Fitting a minibinder to the edge of a leucine-rich repeat

An exposed protein strand poses two chemical problems at once. Its backbone needs hydrogen-bond partners in the right register, while the greasy side chains around it need cover from water. This site, on a putative leucine-rich repeat domain (an L domain-like protein) from Asteroideae, offers a short strand flanked by loops and a little helix, and a 65-residue minibinder has to meet them together.

The target sequence: MKLGSCNLLGTFPNKVLQLQNLQILDLALNKNLSGSLPDFPVNGSLQSLMLSHTNFSGGIPESIGNLKNLSRIELFVGNFSGPIPKSIQNLTQLGYIDLSSNNFTGQIPSFQMCKNLTHVDLSRNSLSVEGKYRAQLGSSKHCMFSTYHVMRSQAPSHHLWEI

The starting binder: MKTFELIINEDEEEDFNDKLEKKLEDPRFQKMLEKAIGIKLKVEPVETEDGKIKPRYILTFTQED

In silico complex, binder last:
């Protein structure tokens, strides 16, 4: 019987995620692909990280902030968990982030430094949204053209559409 | 831009990750990886000689000229 076949899973090799010159990693739409995010190198060149619709799990490491050129993060529909690291606030080139449909917890980070940000989707997670969402949008430093869709894993009671 | 492909077919002894891990130890492949700026993984179904449908994994590597 193959009940233990899930124990035959290697994780996606971290060496690939740590390649110094890699700018684009697209592993999306590979439902059986398992892995986790390693510590990212200080000199990392990664611009686009796309792991949506995979079986990747674990957290986003604080070292994500080392990826100063990171502009696109797509992790939606996965098994990611833990807090969204505060270091994501340092990704000033970030233009697109979709972490929806995961198990992320904790507080929503500030995106005030992300002047190119045009898309944010943190819905269908376990994030704390009520007071912090309002504080972030009430700030004159919030990205003018960004829109937020901040939702709990259940049906939302309110959407904010303002820029 | 130049592209290179690595095609991985799973077998009963080794899955995709096992085969990729082994390939990562190949010095010629390591040299190519040092130049890579993009990696995309695509899976497509293929029909084997016995009529079964199995996944074929295609890693596409992009590098600058």
């Amino acid at each position: 019987m193959k009940l233990g076949s899930c124990n035959l899973l290697g994780t996606f090799p971290n060496k690939v995620l740590q390649l110094q010159n890699l700018q684009i990693l697209d592993l999306a739409l590979n439902k059986n692909l398992s892995g986790s995010l390693p510590d990212f190198p200080v000199n990392g060149s990664l611009q686009s990280l796309m792991l949506s619709h995979t079986n990747f799990s674990g957290g986003i490491p604080e070292s994500i902030g080392n990826l100063k050129n990171l502009s696109r993060i797509e992790l939606f529909v996965g098994n990611f968990s833990g807090p969204i690291p505060k270091s994501i606030q340092n990704l000033t080139q970030l233009g697109y982030i979709d972490l929806s449909s995961n198990n992320f917890t904790g507080q929503i980070p500030s995106f005030q430094m992300c002047k190119n940000l045009t898309h944010v989707d943190l819905s269908r997670n376990s994030l704390s949204v009520e007071g912090k969402y309002r504080a972030q949008l009430g700030s004159s430093k919030h990205c003018m053209f960004s829109t937020y869709h901040v939702m709990r894993s259940q049906a939302p009671s309110h959407h904010l559409w303002e820029i | 831009m130049k592209t290179f492909e690595l095609i991985i077919n799973e077998d009963e002894e080794e899955d995709f990750n096992d085969k990729l891990e082994k390939k990562l130890e190949d010095p010629r492949f390591q040299k190519m990886l040092e130049k890579a700026i993009g990696i995309k993984l695509k899976v497509e179904p293929v029909e084997t000689e016995d009529g079964k449908i199995k996944p074929r994994y295609i890693l596409t590597f992009t590098q600058e000229d």

Structures and binding changes all come from a prediction model, and none is measured in the lab. Each design is an edit to the reference, the best binder so far, which at first is the starting sequence.

The first edit is L41E. Binder L41 sits in the second strand, where it lies against target L27 and N30 and its backbone hydrogen-bonds to D26 and N30. Computed binding goes down sharply, and the model finds no convincing placement for the binder. Burying a carboxylate beside a leucine, near the acidic D26, is probably too costly.

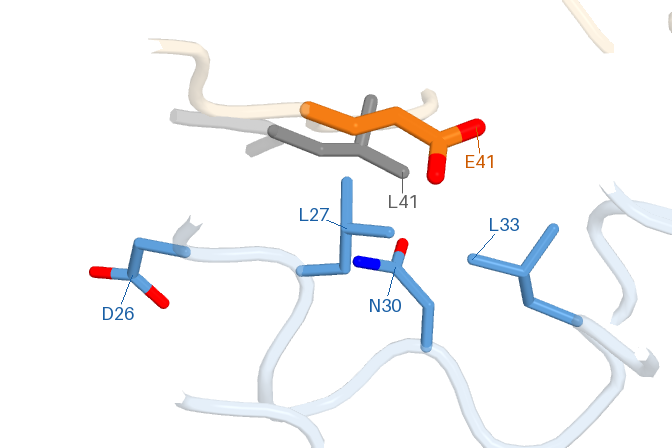
L41E beside target D26, L27, N30 and L33, with the old side chain gray, the new one orange and target residues blue, as in all close-ups. Dashes in these pictures mark polar contacts in a single prediction; the text goes by what most predictions agree on, which may be fewer bonds.

E21L changes a glutamate in the binder's first helix that rests on target P13. The design ranks lower. Leucine still meets P13, but the binder shifts, and its F16, N17 and L20 lose contacts with target L33, G10 and F12 respectively. The extra hydrophobicity seems not to repay that disturbance.

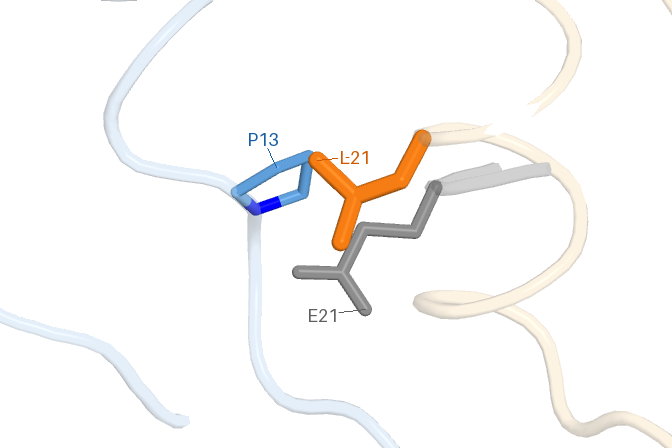
E21L with target P13.

L41F puts an aromatic ring in place of the leucine that touches target L27 and N30. Predicted binding is greatly reduced, with no dependable bound structure. Since both glutamate and phenylalanine do badly here, the position likely demands a particular size and shape as well as a nonpolar surface.

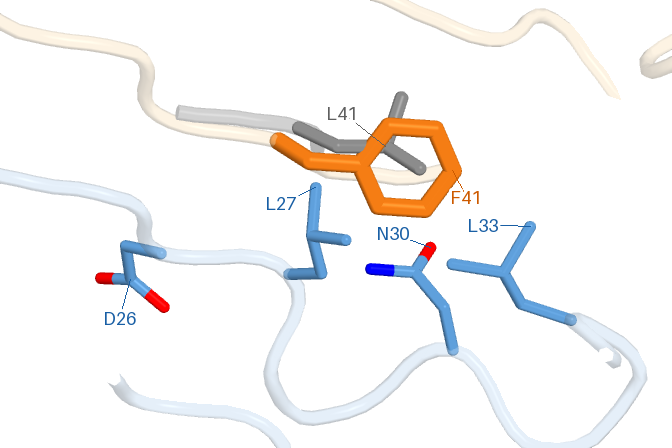
L41F, laid onto the reference pose, with target D26, L27, N30 and L33.

Binder I39, in the same strand, nestles against target L22 and L25 and pairs its backbone with I24 and D26. Its edit, I39W, ranks far worse, leaving the docking uncertain. The indole is probably too bulky to fit while the two backbones stay close enough to pair.

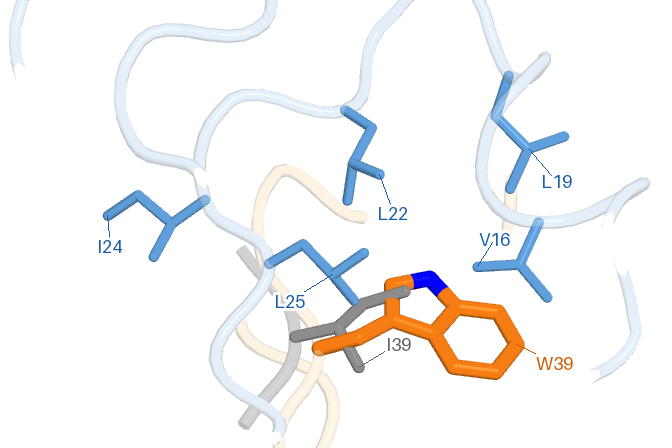
I39W among target V16, L19, L22, I24 and L25.

K40Q removes the charge from a binder lysine that forms a salt bridge with target D26. Predicted binding is essentially unchanged, and the reference keeps lysine. Glutamine hydrogen-bonds to D26, while binder E21 loses touch with target P13. A neutral donor can apparently stand in for the charge.

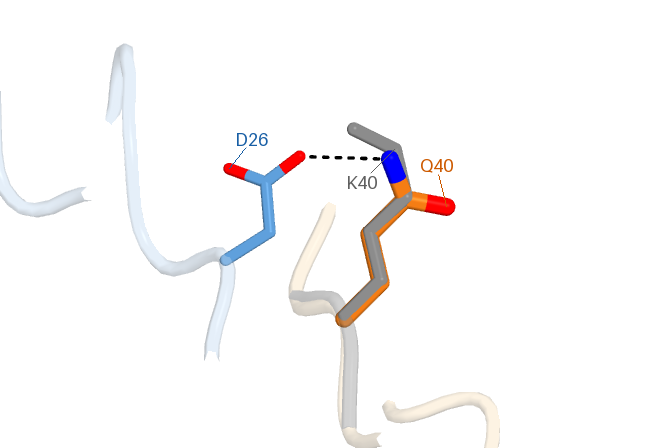
K40Q with target D26.

I37L swaps one isomer for another at the start of the binder's second strand, where I37 touches target Q23 and makes backbone hydrogen bonds with Q23 and I24. The edit is predicted to be deleterious. Those contacts survive, but binder L20 comes away from target F12, suggesting that shape here influences how the first helix sits.

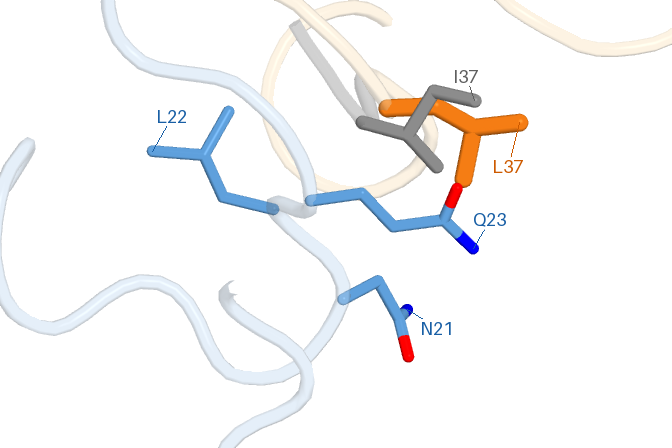
I37L with target N21, L22 and Q23, the old binder laid onto the new pose.

L20H edits that helix directly, at a leucine covering target F12 and P13. Computed binding falls steeply, and the model cannot place the binder reliably. A polar imidazole is likely a poor cover for two nonpolar rings.

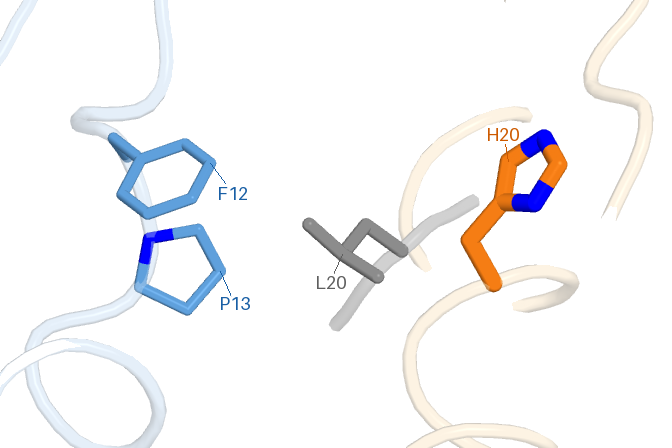
L20H, laid onto the reference pose, with target F12 and P13.

G38L adds a side chain to the binder strand, where glycine only grazes target L22 and I24. It ranks worse. Leucine does settle against I24, so the contacts leave the drop unexplained.

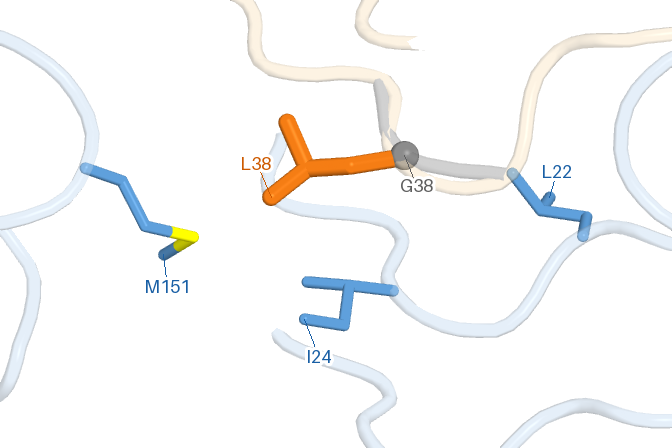
G38L with target L22, I24 and M151, the old binder laid onto the new pose.

I37V trims one carbon from the binder isoleucine beside target Q23. Predicted binding is reduced. The local contacts persist, but the binder moves and its N17 loses a hydrogen bond to the backbone of target G10. Valine branches at the beta carbon just as isoleucine does, so branching alone appears insufficient.

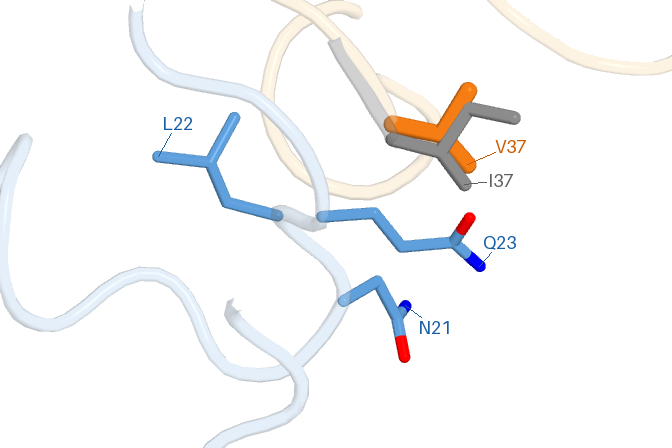
I37V with target N21, L22 and Q23.

A36V enlarges an alanine in the loop before the binder strand, which brushes target N21 and L22. Computed binding goes up, and this becomes the reference. Valine itself makes only glancing contact, but the binder resettles, with its N17 gaining contact with target P13 and losing the G10 hydrogen bond. The benefit may come from stiffening the entry to the strand.

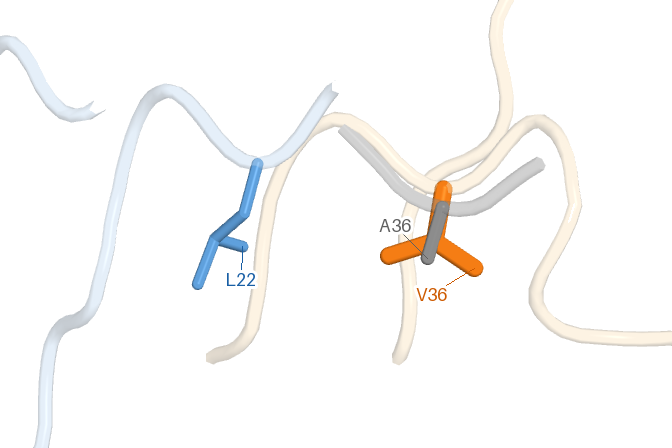
A36V with target L22.

E12P alters a binder loop residue that has no lasting contact with the target. The design ranks lower. Proline makes none either, but binder F16 trades target L33 for L9, and binder N17 bonds to the backbone of target L9 and T11. Constraining the loop may steer the first helix into a less favorable position.

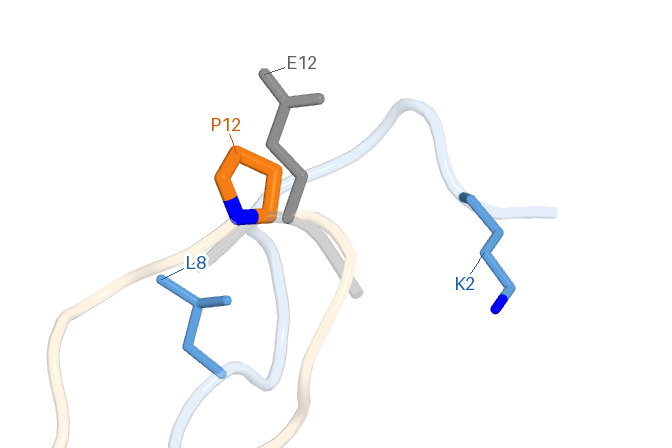
E12P with target K2 and L8.

L24F replaces a first-helix leucine that now touches target P13, K15 and V16. Computed binding goes down. The ring keeps V16 and reaches L19 but leaves P13 and K15, while binder F16 and L20 lose target L33 and F12. The larger side chain plausibly levers the helix away.

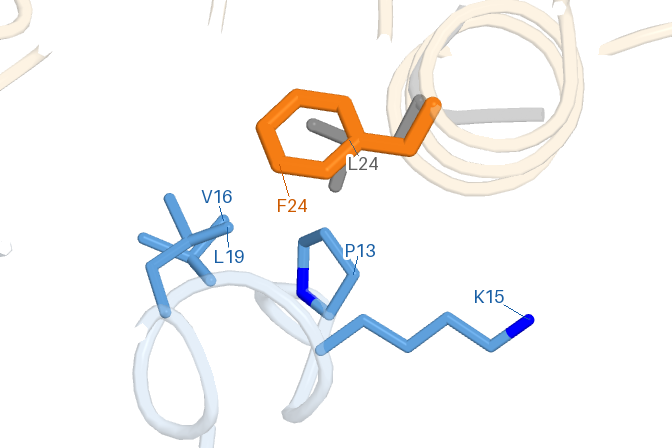
L24F with target P13, K15, V16 and L19.

G38R returns to the binder glycine that skims target L22 and I24. Predicted binding is improved, and the reference now carries A36V+G38R. Arginine lies against I24, as leucine did. Perhaps its long stem covers I24 while its charged tip stays in water, but the contacts do not separate the two outcomes, and leucine was tried without V36.

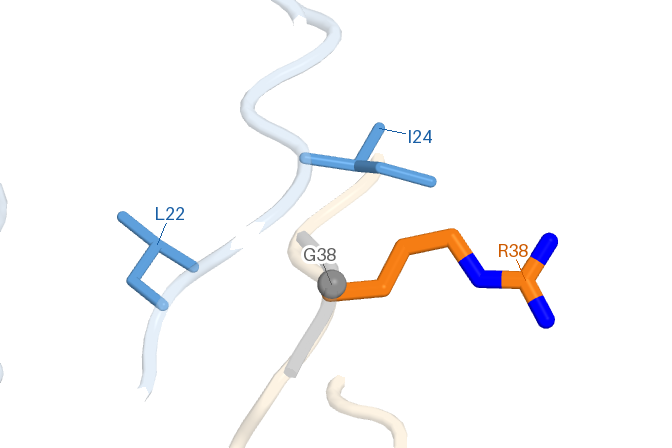
G38R with target L22 and I24.

N17S shortens a binder asparagine that, in this reference, touches target T11 and P13 and hydrogen-bonds to the backbone of G10 and S34. It ranks worse. Serine retains only T11, and binder L20 loses target F12. It is probably too short to bridge the target loops.

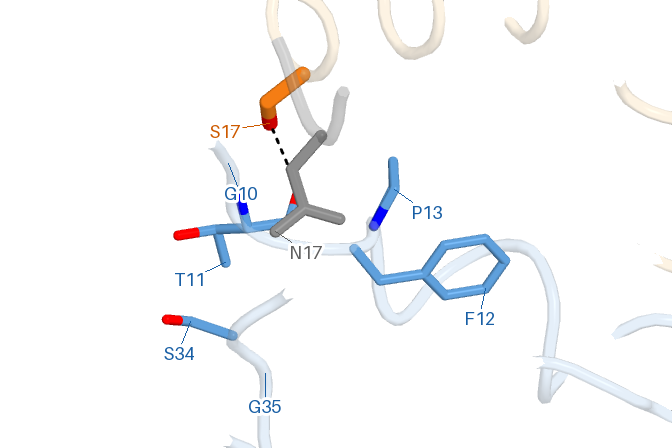
N17S with target G10, T11, F12, P13, S34 and G35.

I37L is now tried alongside V36 and R38, again replacing the isoleucine next to target Q23. Predicted binding is reduced. The strand pairing holds, but binder N17 loses its bond to the backbone of target S34. As before, a change in shape here seems to be felt in the first helix.

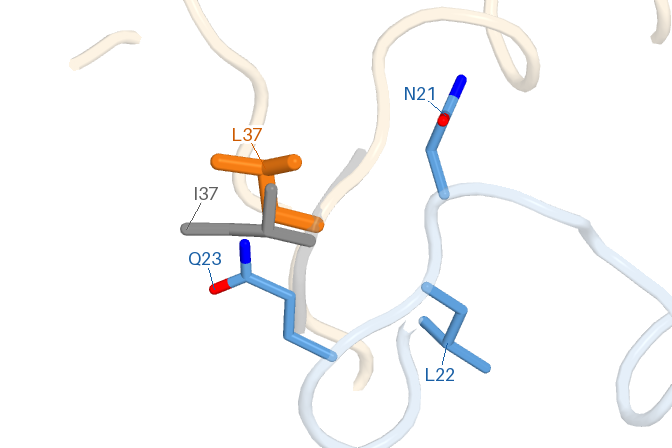
I37L in the updated reference, with target N21, L22 and Q23.

E34G strips the side chain from a glutamate in the binder's second helix, whose backbone hydrogen-bonds to target N21. The design ranks much lower. That bond remains, although binder N17 loses its link to target S34. These changes hardly account for so large a drop; glycine may loosen the helix leading toward the strand.

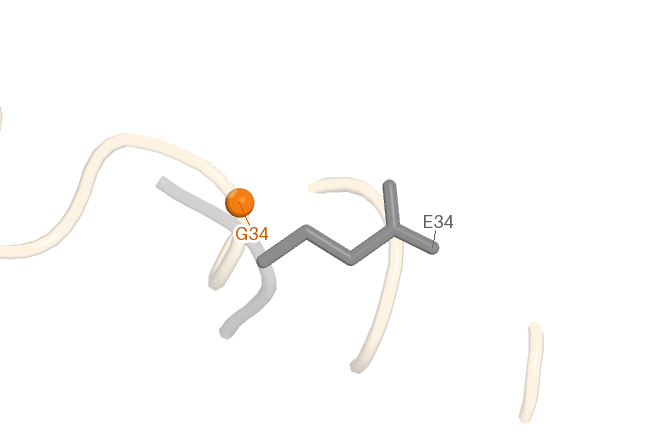
E34G, with no target residue close enough to be drawn.

V43T changes a valine farther along the binder strand, which touches target N30 and bonds to it through the backbone. The edit is predicted to be beneficial and joins the reference. Threonine keeps both interactions and adds a side-chain hydrogen bond to N30. It likely suits this polar spot by offering a hydroxyl within nearly the same shape.

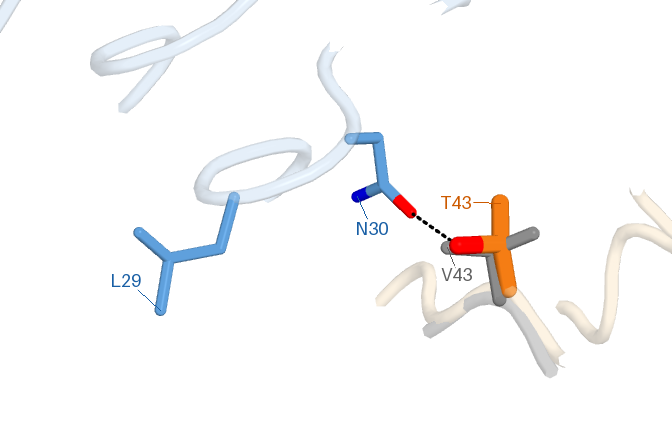
V43T with target L29 and N30.

The best design overall is A36V+G38R+V43T, which ranks far better than the start and has a confidently predicted interface. In its model, binder V36 also makes a backbone hydrogen bond with target L22.

Its sequence: MKTFELIINEDEEEDFNDKLEKKLEDPRFQKMLEKVIRIKLKTEPVETEDGKIKPRYILTFTQED

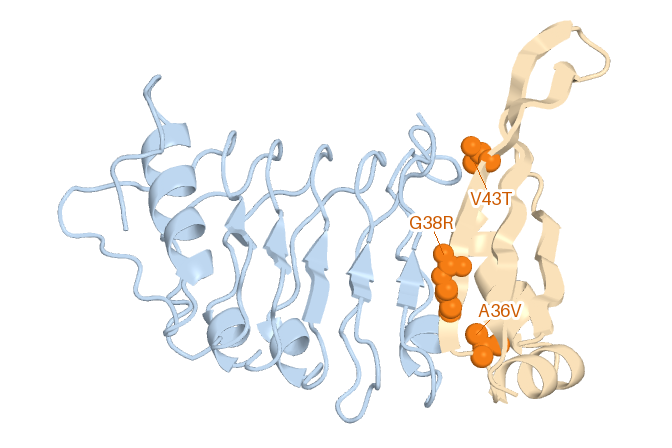
The final complex, with the target pale blue, the binder pale orange and side chains that differ from the start as orange spheres.

For this target, the predictions favor a binder strand paired with the backbone from L22 to D26, with a helix covering the patch around F12, P13 and V16. On the binder strand, they favor isoleucine at 37 and medium-sized aliphatic side chains at I39 and L41, facing the target's leucines. Valine suits the entry at 36, arginine covers target I24 from 38, lysine or glutamine at 40 serves target D26, and threonine at 43 complements target N30. In the binder's first helix, they favor leucines at 20 and 24, asparagine at 17 to reach the loop backbone, and glutamate over leucine at 21. Binder F16, L33 and Y57 add nonpolar contacts but were never varied.

The predictions argue against aromatic bulk at binder positions 24, 39 and 41, and against polar or charged replacements for L20 and L41. They also disfavor leucine at 38, and backbone changes such as proline at 12 or glycine at 34.